Student: The target is a PD-(D/E)XK nuclease domain-containing protein from Methanomethylophilus alvi.

Target sequence: MSKRYENHLHGKYRVGLEFENGKGFMDIIMEPKVPLLPNIVIELKRLKSEESVDRLIPEAKIALEQIHDRDYIFGMKGRIFLYGIAFKGMEAKVLSETLSR

Starting nanobody: QVQLQESGGGLVQAGGSLRLSCAASGRTSRLNSMGWFRQAPGKEREFVTAINWNDGITNYADSVKGRFTISRDNAKNTAYLQMNSLKPEDTAVYYCAGGPVVNDDSEEVYDYWGQGTQVTVSS

Folding the sequences together gives this model.
Amino acid sequence: MSKRYENHLHGKYRVGLEFENGKGFMDIIMEPKVPLLPNIVIELKRLKSEESVDRLIPEAKIALEQIHDRDYIFGMKGRIFLYGIAFKGMEAKVLSETLSR
Amino acid sequence: QVQLQESGGGLVQAGGSLRLSCAASGRTSRLNSMGWFRQAPGKEREFVTAINWNDGITNYADSVKGRFTISRDNAKNTAYLQMNSLKPEDTAVYYCAGGPVVNDDSEEVYDYWGQGTQVTVSS
């Protein structure tokens, strides 16, 4: 079993982390404790050392689309802000999408 | 699928104005951004502007700030580009673009593209 899940109750959000060892990705899931705040989902992907920084944009787009394939997205309601983030060293690209359910 | 159709291109004298329209049809539930790119002869296609469909936040290329205004009509699934103070260097084919990613200036993130409409600005 390679996945880890951590759940933190702090402030106005319940924060969960989902990651898989050796895959270079992490999902941050923020579900609001109050009714009017949006859900926030962030998928981070680290590029491999052999990959060019020219891959930052396409990998960030892949990260965004992969959020739509996660089991937890199907049950999520209200506004959802999605962020796909790809990074290599100090360089990063952030892409975002908004859903309403 | 989403289909995008541009209209409103044409010939105009320098200093003049044009308004382009881009109508979206099809499965628009994940259409979170619409925008415009342009391609002049012999040049690469470049970002002009985009609008976040949900909150109306806009992004503009520096070369068009203050002269061009993007807007939306959510009831008609249509984005508009008002082009004022036109210059000969604005001559290009203008392409409407759209997709689920909001307000990025990279063409790689846009899934849907129109066929283009010619804008020609004469001296």

All structures and binding outcomes here are computed predictions, not laboratory measurements.

What do D105V and S106D do in the nanobody's CDR3, numbering sequentially along each chain?

Tutor: Their predicted effect is positive, and this design becomes the current lead. D106 rests against target I57, which serine only grazed, while position 105 has no lasting contact either way. Binder P100 gains target L64, although binder V102 loses its backbone bond to target S96. Neither substitution can be credited alone.

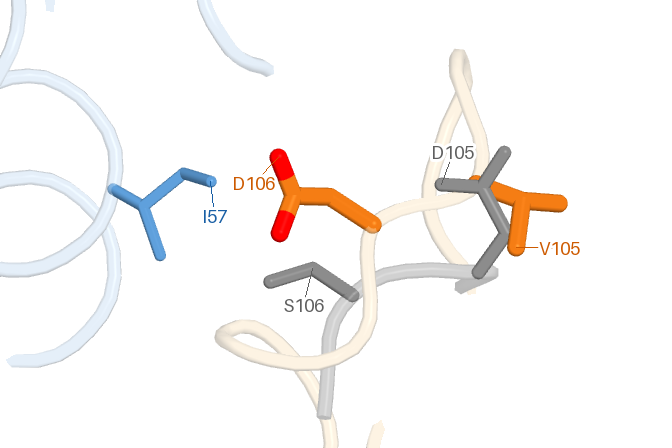
S106D and D105V with target I57; old side chains are gray, new ones orange and target residues blue. Only one of the repeated predictions is pictured each time, with dashes for its possible hydrogen bonds; a bond that most other predictions lack is treated as absent in the text.

Student: What about E108K and Y110D, also in CDR3?

Tutor: They are predicted to diminish binding sharply. In the current lead, E108 lies against target I57 and P58 and hydrogen-bonds through its backbone to target K61, which binder Y110 skims. The variant cannot be placed reliably, possibly because the new lysine repels K61.

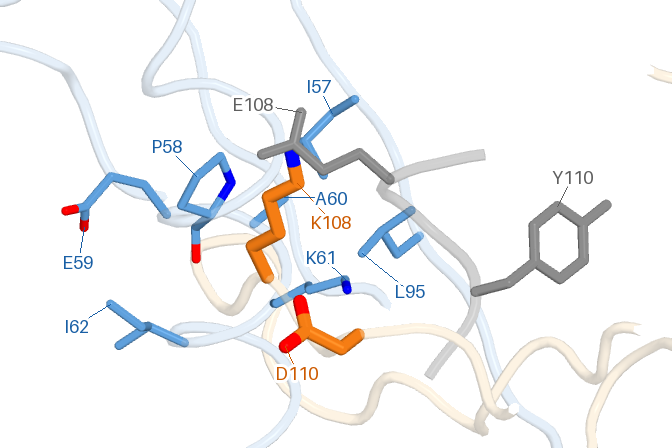
E108K and Y110D laid onto the earlier pose, near target I57, P58 and K61.

Student: How do V101I and Y110F fare?

Tutor: The predicted effect is negative. Binder I101 keeps the backbone hydrogen bond to target S96 and adds packing there, while F110 brushes target K61 as tyrosine did. These contacts don't explain the decline.

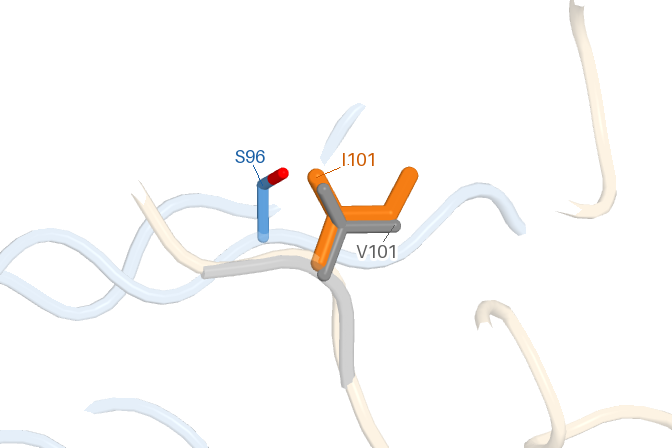
V101I beside target S96.

Student: And R30H in CDR1, with V109I in CDR3?

Tutor: This step is predicted to destabilize the complex greatly, leaving its arrangement uncertain. Binder R30 forms salt bridges with target E65 and E97 and a hydrogen bond to target H68. Histidine is shorter and mostly neutral, so probably cannot do the same. Binder V109 sits against target I57 and L95, where extra bulk might also hurt.

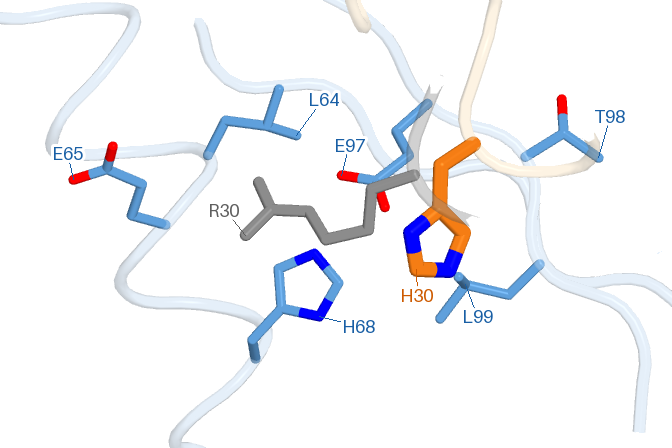
R30H among target E65, H68 and E97.

Student: What happens with R30K, plus N54L in CDR2?

Tutor: The predicted effect is strongly negative, with no dependable placement. Lysine keeps the charge but lacks arginine's flat guanidinium group, which can bond to several partners at once. That may matter here, though the change at binder N54, only lightly touching target T98, could contribute.

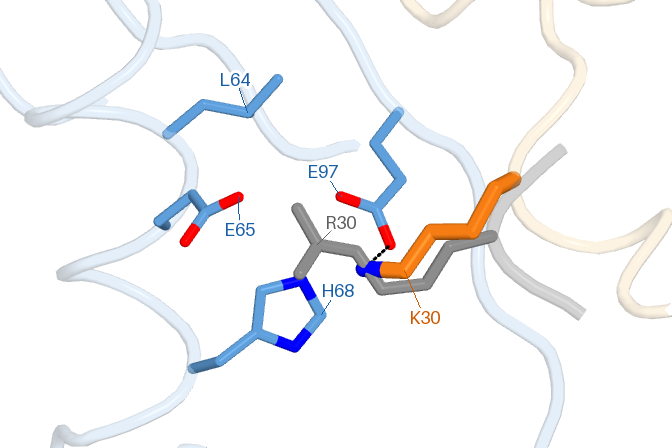
R30K with target L64, E65, H68 and E97.

Student: What comes of S29D in CDR1 and I57S in the binder's CDR2?

Tutor: They are predicted to boost binding, and both join the current lead. Neither position holds a steady contact with the target before or after. Both become more polar, but the contacts offer no explanation for the gain.

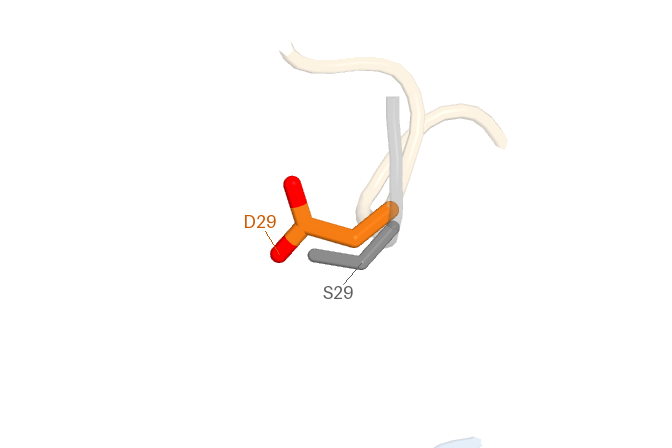
S29D, with no target residue close enough to draw.

Student: How about D104S and D111E in CDR3?

Tutor: They are predicted to destabilize the complex severely, and no trustworthy arrangement emerges. In the current lead, D104 has a backbone hydrogen bond to target K93, and D111 a salt bridge with target K61. Glutamate's extra length might misplace that charge, or removing the acid near K93 might be the cost.

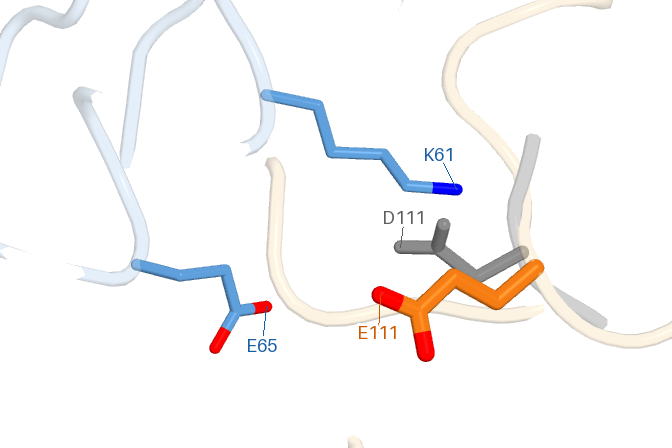
D111E near target K61 and E65.

Student: What do N54L and V109L give?

Tutor: A large negative predicted effect, with the nanobody's position unresolved. Leucine may fit poorly where the binder's compact V109 meets target I57 and L95. However, N54L also appeared in an earlier unfavorable pair, so either could be responsible.

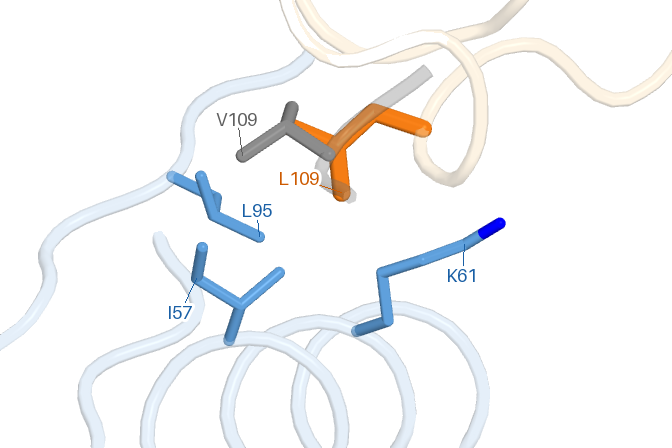
V109L beside target I57, K61 and L95.

Student: And R30G with Y110F?

Tutor: This pair is predicted to diminish binding greatly. The variant has no convincing placement, and glycine offers no side chain to replace arginine's links to target E65, H68 and E97. That seems a likelier cause than losing a hydroxyl at the binder's peripheral position 110.

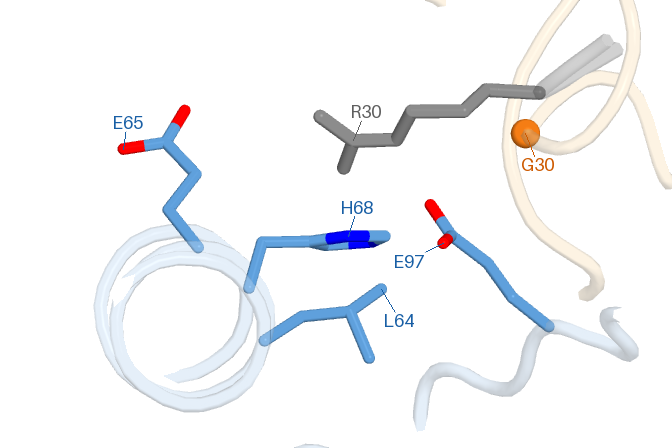
R30G with target L64, E65, H68 and E97.

Student: What about D104R and D106W?

Tutor: The predicted effect is strongly negative. Binder W106 reaches target L95 as well as I57, but position 104 loses its bond to target K93, whose charge may repel arginine. The nanobody shifts, and its R30 loses the salt bridge to target E65. Added local packing can come with losses elsewhere.

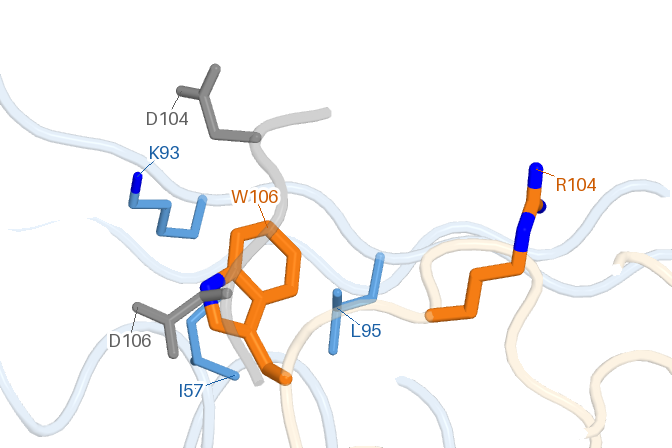
D106W and D104R near target I57, K93 and L95.

Student: How does N54R with Y110D turn out?

Tutor: It is predicted to destabilize the complex markedly, with no reliable docking. Binder N54 and Y110 only graze target T98 and K61, respectively, so their contacts explain little. Both steps containing Y110D fare badly, hinting that the aromatic ring may support the loop.

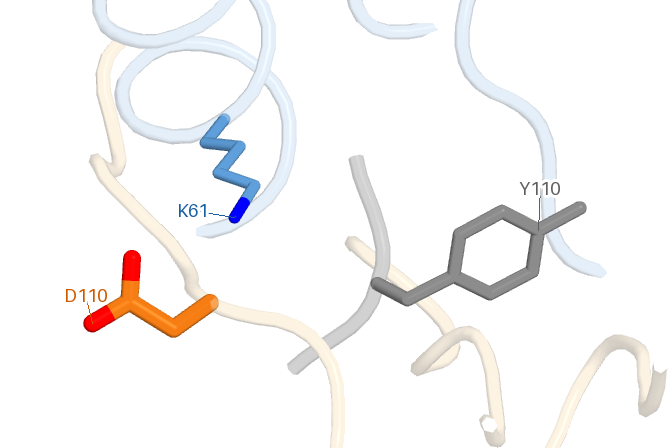
Y110D laid onto the earlier pose, beside target K61.

Student: And P100I with V101A in CDR3?

Tutor: The predicted effect is roughly neutral, so the current lead stays. Binder position 100 trades target L64 and L95 for E97. Binder A101 picks up L95, and the backbone bond to target S96 passes from binder 101 to 102. The gains and losses appear to cancel.

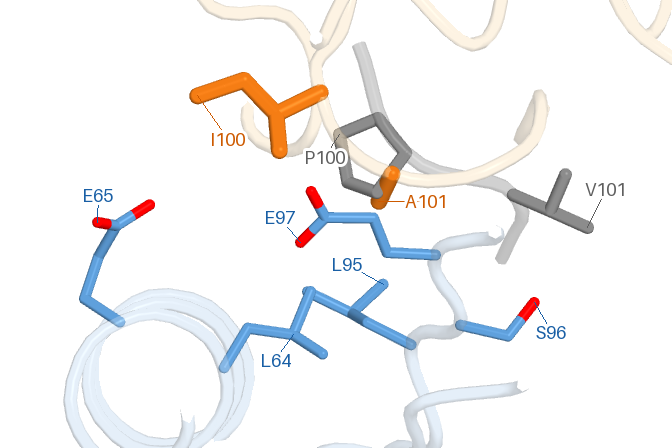
P100I and V101A with target L64, L95, S96 and E97.

Student: What follows from V102K and Y110A?

Tutor: They are predicted to diminish binding substantially. Binder position 102 leaves target L95 for S96, E97 and T98, and A110 no longer reaches target K61. Binder P100 also loses target L64 and L95. The new polar contacts may not repay the lost hydrophobic packing, and removing the ring at 110 could add to the cost.

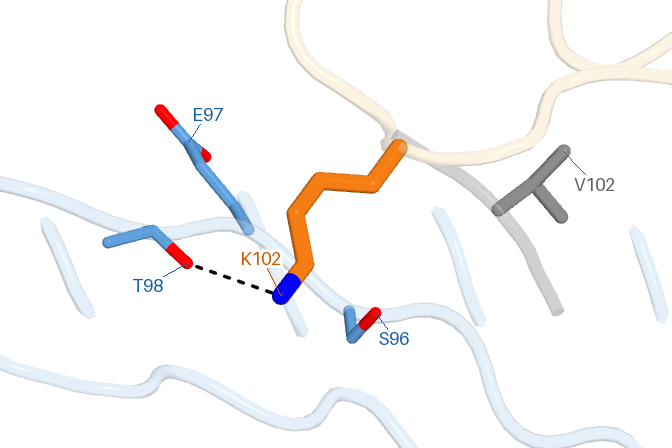
V102K near target S96, E97 and T98, with the old binder laid onto the new pose.

Student: What about W53L in CDR2, with V102Y?

Tutor: This step is predicted to stabilize the complex, and both substitutions enter the current lead. Where valine met only target L95, Y102 spreads across target I57, K93 and L95 and hydrogen-bonds to K93. Tyrosine's ring suits that nonpolar surface, while its hydroxyl can bond to lysine. Binder D104 and V109 lose backbone hydrogen bonds, and D106 loosens from target I57. Binder position 53 makes no steady contact, so V102Y is the likelier contributor, though it is not isolated.

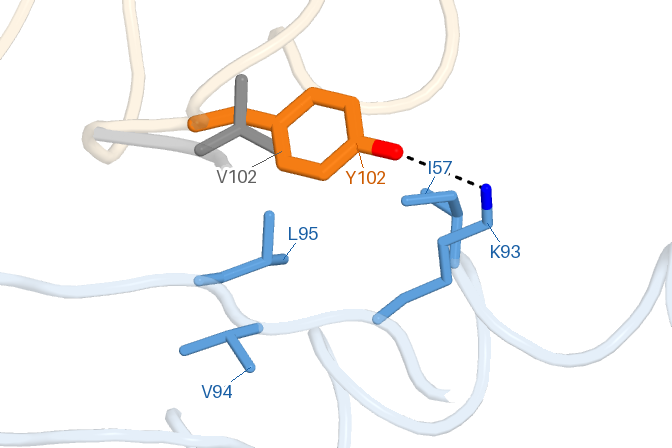
V102Y with target I57, K93, V94 and L95.

Student: How do D29E and Y102W compare?

Tutor: Their predicted effect is heavily negative. Binder W102 makes a backbone bond to target S96 but gives up tyrosine's contacts, suggesting that the larger ring doesn't fit the same spot. Binder position 29 also loses the faint contact it has with target T98 and L99 in the current lead.

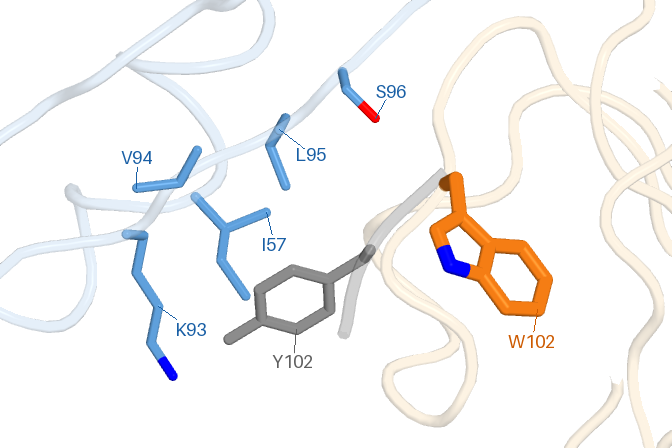
Y102W beside target I57, K93, L95 and S96.

Student: And Y102P with D106H?

Tutor: They are predicted to diminish binding. Proline hardly reaches target S96 and replaces none of tyrosine's packing. The nanobody shifts, and its N32 loses a hydrogen bond to the backbone of target T98. Binder H106 settles against target I57 and binder D104 pairs with target K93, perhaps softening the loss.

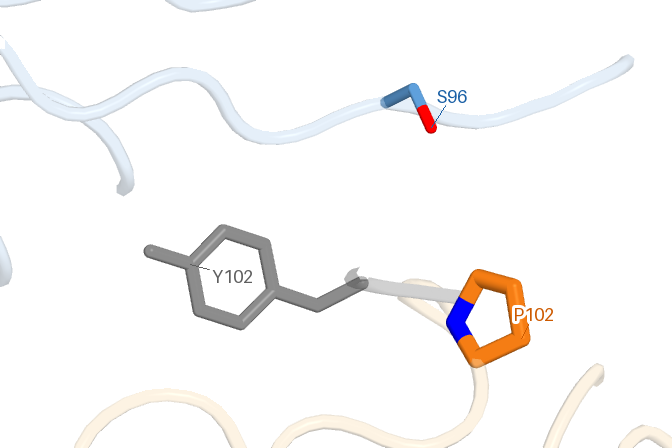
Y102P near target S96, with the old binder laid onto the new pose.

Student: What do D29N and P100A do?

Tutor: They are predicted to destabilize the complex considerably. Alanine loses proline's packing against target L64 and L95, and binder N29 has no steady contact. Hydrogen bonds from binder N32 to target T98 and binder V101 to target S96 disappear too. Since isoleucine at 100 was tolerated in another pair, nonpolar bulk may matter more than proline itself.

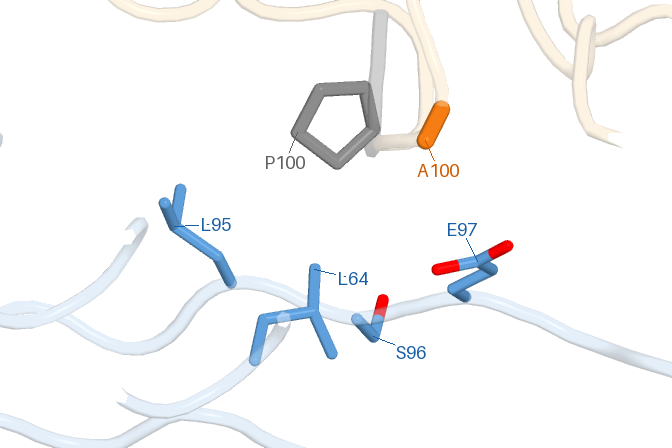
P100A with target L64, L95, S96 and E97.

Student: What about R30I and Y102F?

Tutor: The predicted effect is very negative, and the binding arrangement is uncertain. Isoleucine cannot form arginine's salt bridges with target E65 and E97, and phenylalanine lacks the hydroxyl that probably bonds to target K93. Either loss could matter.

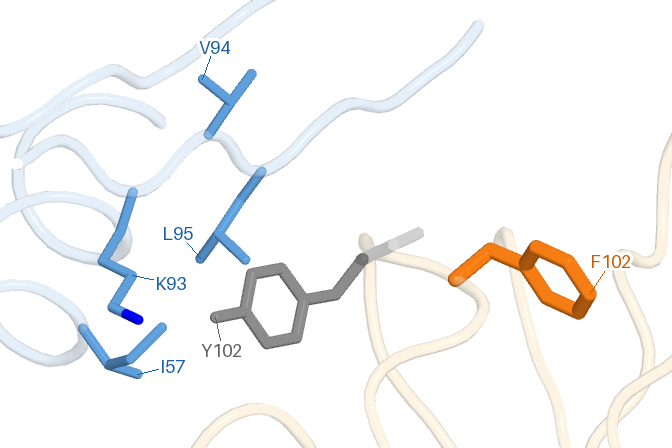
Y102F laid onto the earlier pose, near target I57, K93 and L95.

Student: Which design is best overall?

Tutor: The current lead, carrying S29D, W53L, I57S, V102Y, D105V and S106D. Together these are predicted to boost binding greatly over the start, with a confidently modelled interface.

Final nanobody: QVQLQESGGGLVQAGGSLRLSCAASGRTDRLNSMGWFRQAPGKEREFVTAINLNDGSTNYADSVKGRFTISRDNAKNTAYLQMNSLKPEDTAVYYCAGGPVYNDVDEEVYDYWGQGTQVTVSS

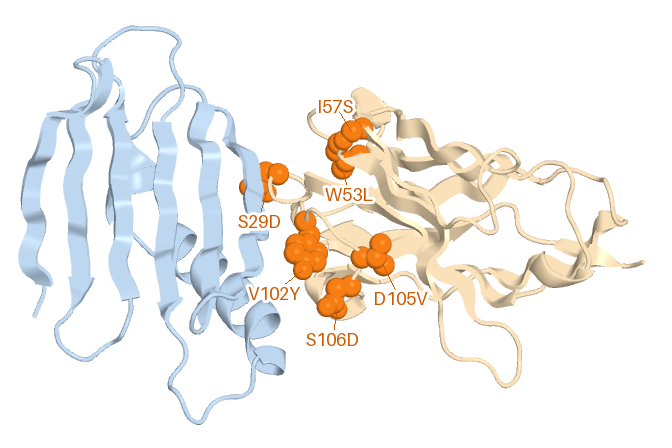
The whole final complex, target pale blue and binder pale orange, with side chains that differ from the start as orange spheres.

Student: So what does this target want from a binder?

Tutor: The predictions favor nonpolar packing flanked by matched charges. In CDR1, they favor arginine at 30, joining target E65, H68 and E97, and asparagine at 32, bonding to the backbone of target T98.

In CDR3, they favor proline or similar nonpolar bulk at 100, compact valine at 109 against target I57 and L95, and tyrosine at 102 across target I57, K93 and L95. Binder V101 pairs its backbone with target S96, while binder E108 and D111 hold target K61 through a backbone bond and a salt bridge, respectively.

They disfavor replacing binder R30, putting positive charges at 102, 104 or 108, enlarging 109, shrinking 100 to alanine, exchanging Y102, or removing the ring at 110. Because substitutions always came in pairs, each of these preferences remains an inference.